# Swapping residues in a minibinder against a Francisella tularensis SEL1-like repeat protein

Target sequence, possibly one domain of the protein: MALSAEIDNTEAMFFLGKSYLASNQPYYVETNQKKAFYWLNKAAQNGNIEAMKLICDNNLYSKYKD

Starting minibinder: MSKEEKELIKKIEKIFRRIKKIFGKLVKSGLLTTEVAKYYRTASLLHAFLMSKDSKHLEAQEFVKSMLKNILDKLKKIYKEHKAKQ

In silico complex, binder last:
Amino acid sequence: MALSAEIDNTEAMFFLGKSYLASNQPYYVETNQKKAFYWLNKAAQNGNIEAMKLICDNNLYSKYKD
Amino acid sequence: MSKEEKELIKKIEKIFRRIKKIFGKLVKSGLLTTEVAKYYRTASLLHAFLMSKDSKHLEAQEFVKSMLKNILDKLKKIYKEHKAKQ
């Protein structure tokens, strides 16, 4: 499980963000998308192309850039 | 492509050219650290993503612009701090 802040690993950041994005919990959808953007954005800052694509495909930047 | 999109792409290309310029200055100054190389690699990948089929819309353009601007600012800070030590 890659929830620890000590794991400053681009793959871990991507996987965590993808996992939040894949949540099927409608009651928590907004919170999970915000968490997904946080981690996917960190992965993208480290050059992860899959994270860049997921952010754009799900309109996460426009929704949560603030 | 719309006028807005064409204008935004021009802004992004200008930012990327500035990143290339400051990266060259950092290399000439002996500051090609792992951090600097990583920023430049990320900027190059963002630029390639912008040119890809998956990113040809305003959402992707605004995202790439924001990321490249952040990288430019970080590289400028590293260079400015190096100059302050001399």
């Amino acid at each position: 499980m890659a929830l620890s802040a000590e794991i400053d690993n681009t793959e871990a950041m991507f996987f965590l963000g993808k996992s939040y994005l894949a949540s099927n919990q409608p009651y928590y959808v907004e919170t999970n998308q915000k968490k997904a953007f946080y981690w996917l954005n960190k992965a993208a800052q480290n050059g992860n192309i899959e994270a860049m694509k997921l952010i754009c495909d799900n309109n996460l930047y426009s929704k949560y850039k603030d | 492509m719309s006028k807005e999109e064409k204008e935004l792409i021009k802004k992004i290309e200008k930012i990327f050219r500035r990143i290339k310029k400051i990266f060259g200055k950092l290399v000439k100054s002996g500051l090609l650290t792992t951090e600097v190389a990583k920023y430049y690699r990320t900027a190059s990948l963002l630029h390639a993503f912008l040119m890809s089929k998956d990113s040809k819309h305003l959402e992707a353009q605004e995202f790439v612009k924001s990321m490249l601007k952040n990288i430019l600012d970080k590289l400028k800070k590293i260079y400015k701090e190096h100059k302050a030590k001399q």

Nothing here has been tested at the bench: all structures and effects on binding are computed predictions.

## 1. L45K

Binder L45, in helix 2, rests against target G47 and I49. Incorporating L45K is predicted to boost affinity, so this mutant becomes the working design.

The lysine keeps the G47 contact but loses I49, which doesn't explain the gain. Possibly the site is partly exposed and suits a side chain that can lean on the target while leaving its charged tip in water.

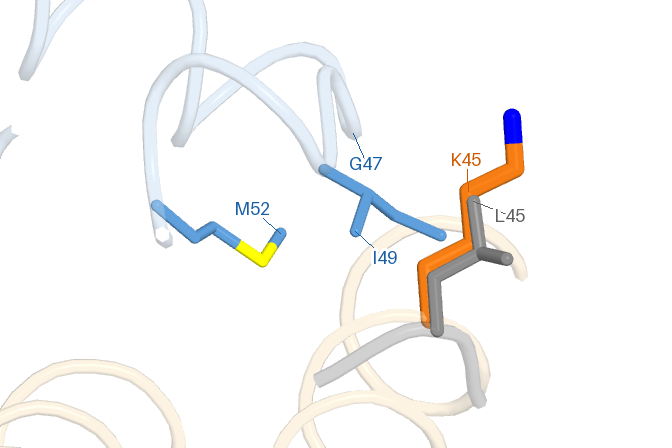
L45K beside target G47, I49 and M52, with the old side chain gray, the new one orange and target residues blue. In every panel, a dashed line is a polar contact in that particular model; only those that persist from model to model count as bonds in the text.

## 2. K38Y

Binder K38, also in helix 2, lies against target N46 and hydrogen-bonds to it. With K38Y, the binder is expected to bind much less strongly, and lysine stays.

The mutant can't be placed reliably on the target, so its contacts are unknown. A stiff aromatic ring is probably a poor substitute for a flexible, charged side chain here.

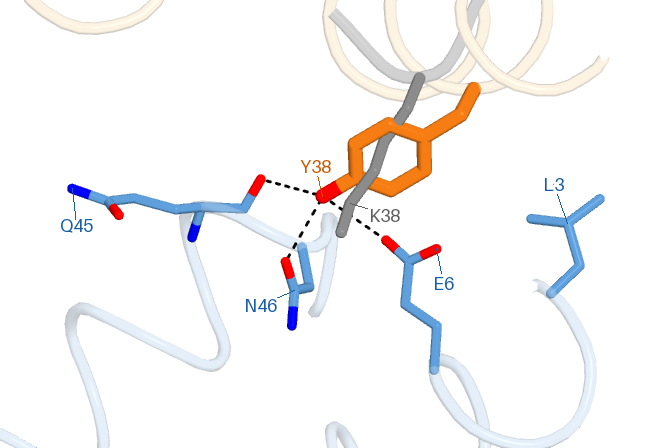
K38Y with target L3, E6, Q45 and N46.

## 3. S66F

Binder S66, in helix 3, touches target Y61 and forms a hydrogen bond with it. For S66F, predicted affinity decreases relative to the working design, and the swap is dropped.

The docking is too uncertain to show where the ring goes. Phenylalanine adds bulk and lacks serine's hydroxyl, either of which might matter in this particular background.

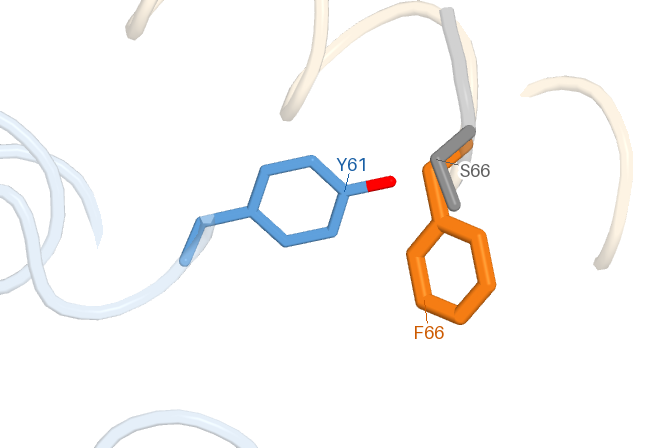
S66F next to target Y61.

## 4. A60M + K80R

Both binder positions are in helix 3: A60 grazes target C56, while K80 has no consistent partner. Incorporating A60M + K80R should leave predicted affinity about the same, and neither is kept.

Binder M60 now sits against C56, and binder M67 picks up target M52, but R80 stays out of the interface. Meanwhile binder T42 loses target Q45, and binder K45 loses target G47. The gains and losses may simply cancel.

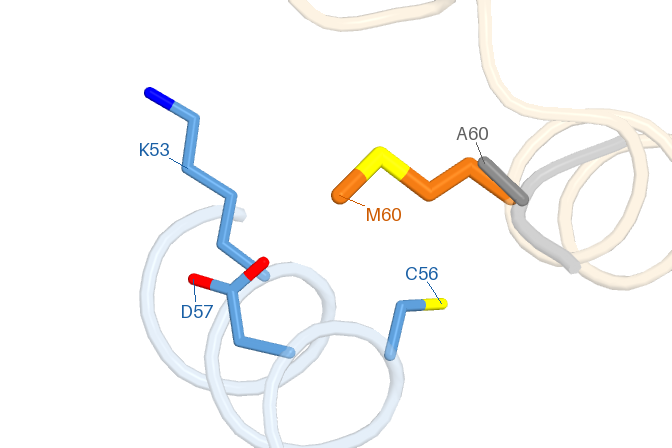
A60M with target K53, C56 and D57.

## 5. F49V + D54F

Binder F49, in helix 2, nestles against target M52, K53 and C56, and binder D54, in the following loop, touches K53. With both swaps, the binder is predicted to bind far less strongly, so the pair is discarded.

No trustworthy binding arrangement emerges. Valine removes much of the nonpolar surface at 49, and phenylalanine removes a negative charge beside a target lysine. This mutant alone can't separate those effects.

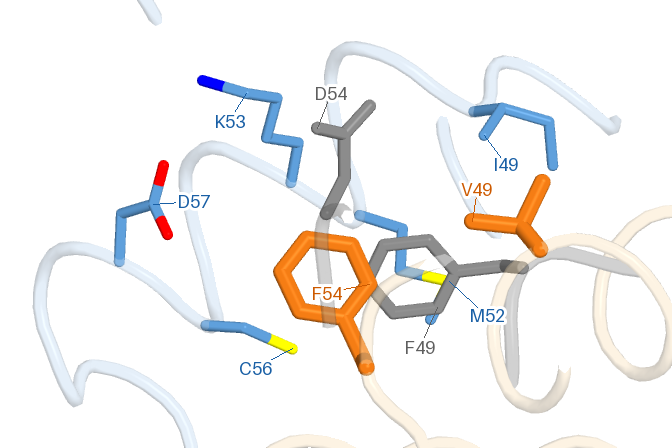
F49V + D54F with target I49, M52, K53, C56 and D57.

## 6. F49L

Here binder F49 is swapped alone, replacing the ring that covers target M52, K53 and C56. For F49L, computed affinity falls far below that of the working design, and phenylalanine stays.

Again the complex is too uncertain for reading contacts. Leucine is hydrophobic and comfortable in a helix, so the likely requirement is more specific: the size and flat face of the ring.

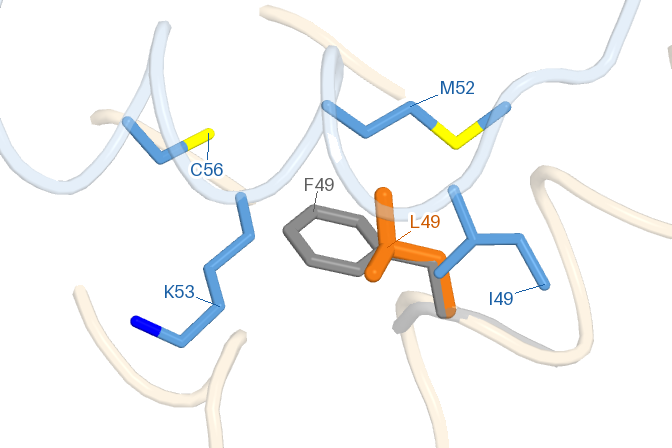
F49L laid onto the earlier design's pose, with target I49, M52, K53 and C56.

## 7. K56T

Binder K56 sits in the loop between helices 2 and 3, only brushing target C56, D57 and N59. Incorporating K56T is not expected to alter affinity much, and the working design stands.

Threonine makes no lasting contact, and binder D54 loses its contact with target K53. These peripheral loop interactions seem to contribute little.

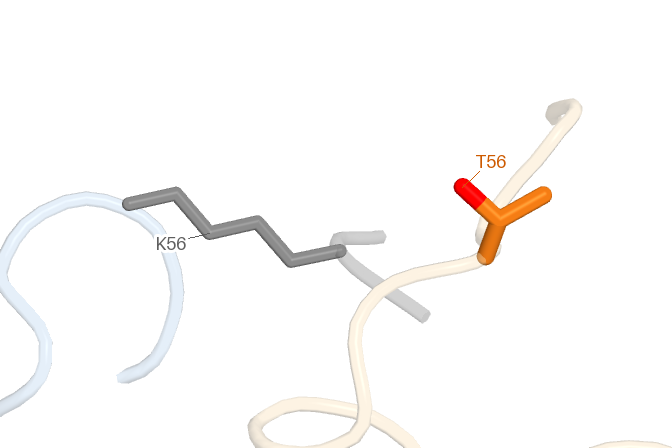
K56T, with the old binder laid onto the new pose and no target residue close enough to draw.

## 8. L46A + I71Q

Binder L46, in helix 2, leans on target M52, while binder I71, in helix 3, has no regular contact with the target. With L46A + I71Q, the binder is predicted to bind much more strongly, and both swaps join the working design.

Alanine still reaches M52, and Q71 hydrogen-bonds to target Q45. Binder E59, F63 and M67 gain contacts with target S62, A44 and M52, respectively, though binder D54 loses target K53. The smaller residue at 46 may let the helices settle in while glutamine supplies a polar anchor. Since the swaps arrive together, neither can take sole credit.

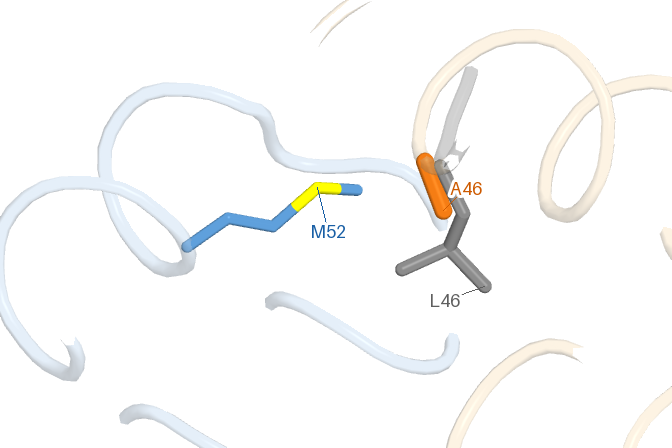
L46A beside target M52.

## 9. K20R + K74R

Neither binder K20, in helix 1, nor binder K74, in helix 3, consistently touches the target. For K20R + K74R, modelled affinity decreases relative to the working design, so both lysines remain.

R20 stays clear of the target and R74 only skims target Q45. Both swaps preserve charge, and the contacts don't account for the decline.

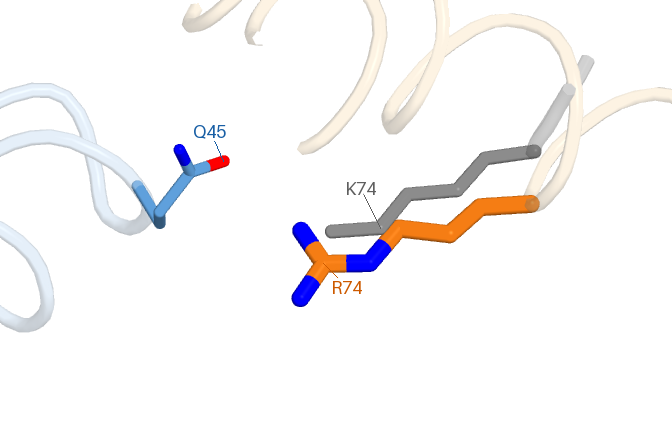
K74R near target Q45.

## 10. K38Q + E59D

Binder K38 hydrogen-bonds to target N46. Binder E59, in helix 3, touches target C56, N59 and S62, and hydrogen-bonds to the S62 side chain and the backbone of Y61 and S62. Incorporating K38Q + E59D is predicted to reduce affinity, and neither is adopted.

Q38 bonds to the N46 backbone. The shorter D59 keeps its S62 hydrogen bonds but loses the rest, and binder F63 slips off target C56. The cost could come from the lost charge at 38, the rearrangement around 59, or both.

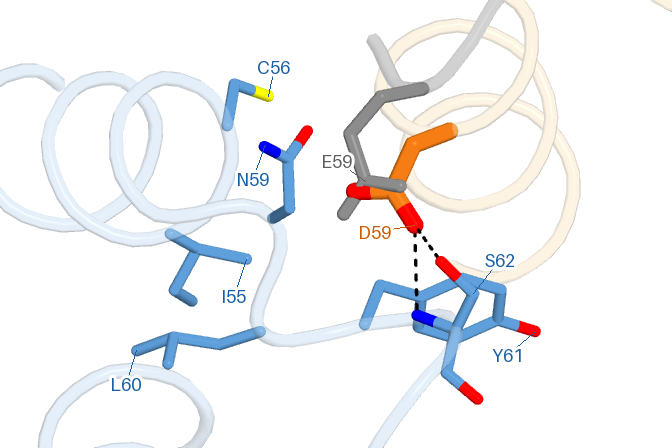
E59D with target I55, C56, N59, L60, Y61 and S62.

## 11. E35R

Binder E35, in helix 2, has no persistent partner on the target. With E35R, the binder is expected to bind about as strongly, and glutamate stays.

Arginine finds no partner either, and binder E59 fits less closely against target S62. Tolerating a charge reversal suggests that position 35 lies outside the interface.

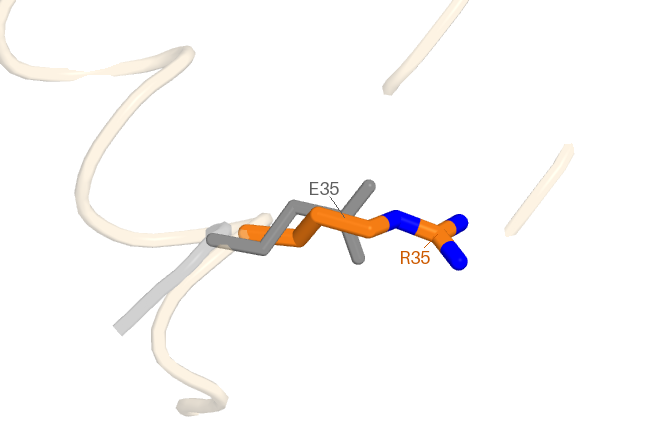
E35R, with no target residue close enough to draw.

## 12. K38Y

This swap now goes into the design carrying L46A + I71Q, where binder K38 still hydrogen-bonds to target N46. For K38Y, predicted affinity drops sharply relative to the working design, and the swap is rejected.

This time the contacts can be read: tyrosine lies against target I7, and the N46 bond is gone. A nonpolar contact apparently can't replace what the lysine provides.

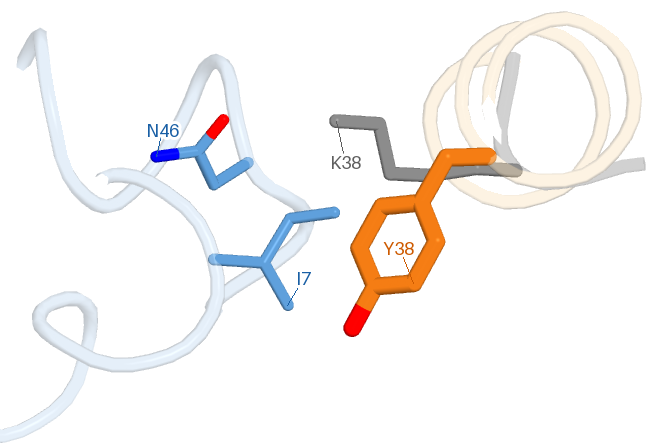
K38Y with target I7 and N46.

## 13. K38R

Binder K38, the hydrogen-bond partner of target N46, is swapped for arginine. Incorporating K38R is predicted to leave affinity essentially unaltered, so the working design keeps lysine.

Arginine trades the N46 bond for close contact and a salt bridge with target E6, while binder E59 loosens against target S62. Alongside the tyrosine and glutamine mutants, this suggests that position 38 prefers a long, positively charged side chain.

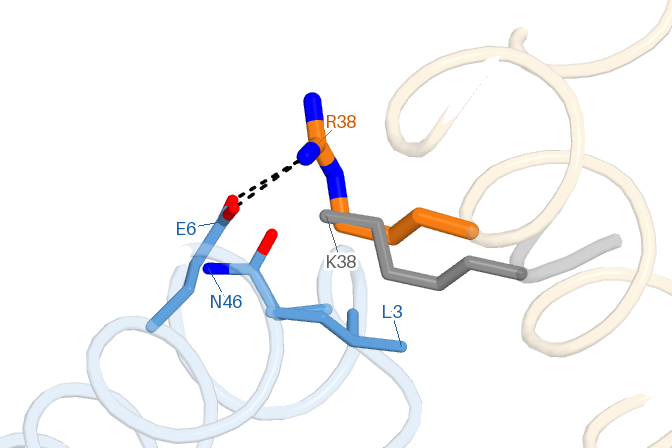
K38R with target L3, E6 and N46.

## 14. F49N

In the working design, binder F49 spans target I49, M52, K53 and C56. With F49N, the binder is expected to bind much less strongly, and the ring is retained.

Asparagine holds on to K53 alone. Binder E59 also loses close contact with target C56 and S62, and binder F63 loses target A44. A small polar side chain probably leaves this largely nonpolar patch uncovered and unsettles helix 3 too.

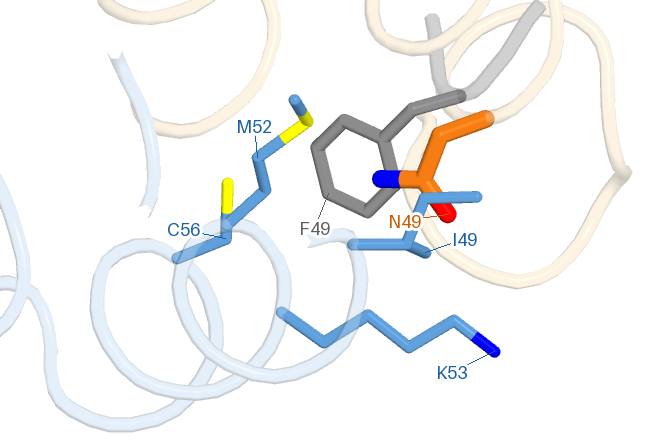
F49N with target I49, M52, K53 and C56.

## 15. F63L

Binder F63, in helix 3, fits among target A44, M52, I55, C56 and Y61. For F63L, computed affinity decreases relative to the working design, so F63 stays.

Leucine keeps M52, I55 and Y61 but misses A44 and C56. Binder T42 and A46 lose target Q45 and M52, respectively, and binder E59 shifts its packing from target S62 to Y61. Leucine seems to have suitable chemistry but too little volume to fill the site.

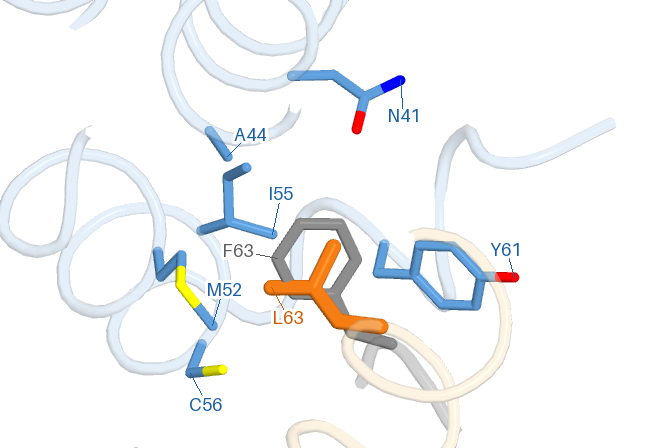
F63L with target N41, A44, M52, I55, C56 and Y61.

## 16. M67V

Binder M67, one turn along helix 3 from F63, contacts target A44, Q45 and M52. Incorporating M67V is predicted to boost affinity, and it enters the working design.

Valine touches only Q45, and binder E59 loses target C56. However, binder K38 gains a salt bridge with target E6, and binder N70 comes against Q45. The compact side chain may let the binder seat better overall, even though its own footprint shrinks.

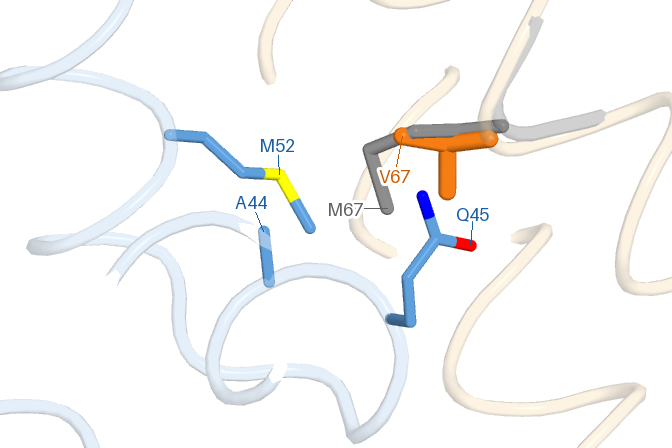
M67V with target A44, Q45 and M52.

## 17. A46M

Binder A46 sits against target M52. With A46M, the binder is predicted to bind far less strongly, and alanine stays.

Methionine reaches target A44 and I49 as well as M52. Binder F63 gains target N41 but loses C56, and binder T42 loses target Q45. The extra bulk probably pushes its neighbors out of place, which fits the earlier gain when leucine gave way to alanine alongside I71Q.

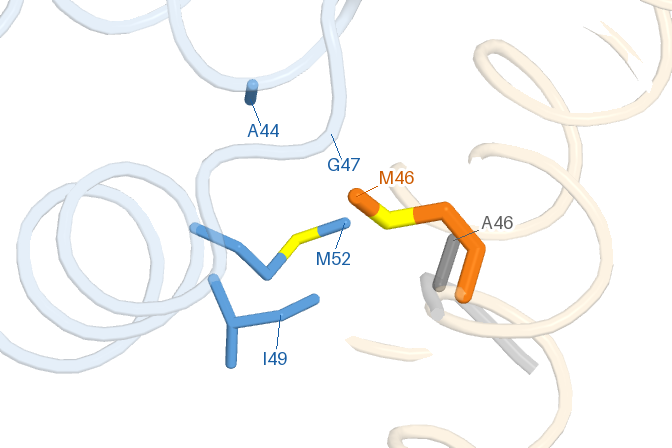
A46M with target A44, G47, I49 and M52.

## 18. E59S + S66F

Binder E59 touches target N59 and S62 and hydrogen-bonds to S62 and the Y61 backbone, while binder S66 rests on Y61. For E59S + S66F, predicted affinity roughly matches the working design, which is left unchanged.

S59 only brushes N59 and S62, and F66 lies against Y61. Binder F49 gains target I49, while binder V67 loses target Q45 and binder Q71 loses its bond to the Q45 backbone. The ring might offset the lost hydrogen bonds, but S66F alone lowered predicted affinity in an earlier background, so it can't be called helpful by itself.

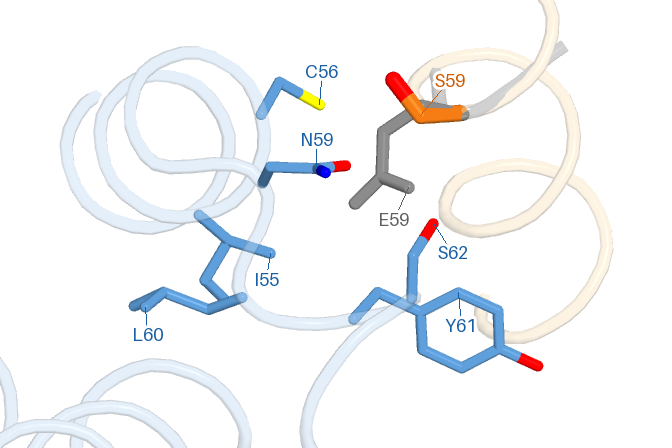
E59S with target I55, C56, N59, L60, Y61 and S62.

## The final design

The best design overall is mutant 16, carrying L45K + L46A + M67V + I71Q. It is predicted to bind much more strongly than the starting minibinder, with a confidently modelled interface.

Final sequence: MSKEEKELIKKIEKIFRRIKKIFGKLVKSGLLTTEVAKYYRTASKAHAFLMSKDSKHLEAQEFVKSVLKNQLDKLKKIYKEHKAKQ

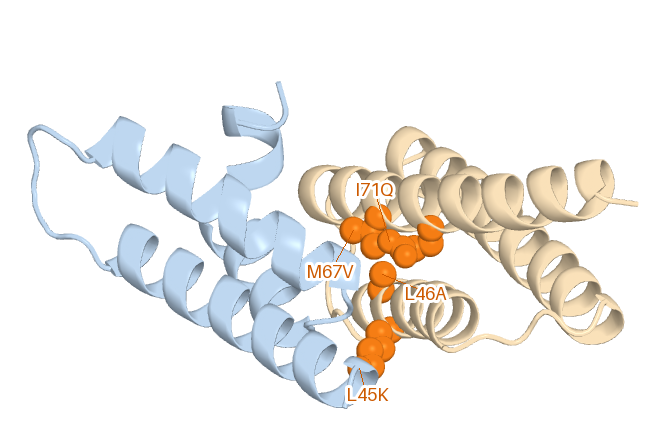
The whole final complex, with the target pale blue, the binder pale orange and side chains that differ from the start as orange spheres.

## What this target wants from a binder

The predictions favor an aromatic core around target M52 and C56, supplied by binder F49 and F63. Both prefer phenylalanine to leucine, and position 49 is especially sensitive. Beside those rings, compact side chains do best: alanine at binder 46 and valine at 67.

Around the core, the predictions favor polar residues. Binder 38 suits lysine or arginine, within reach of target E6 and N46, and binder 45 prefers lysine to leucine beside target G47 and I49. Binder N70 and Q71 hydrogen-bond to target Q45, with binder T42 alongside, although Q71's benefit was never isolated. At the other end, binder E59, E62 and S66 meet target Y61 or S62, and this edge appears to accept more than one solution.

The swaps to avoid, as modelled, are smaller residues at binder 49 or 63, bulk at 46 and tyrosine at 38. Swaps outside the interface bring no predicted gain, and a side chain that touches more of the target can still cost predicted affinity if its neighbors lose their fit.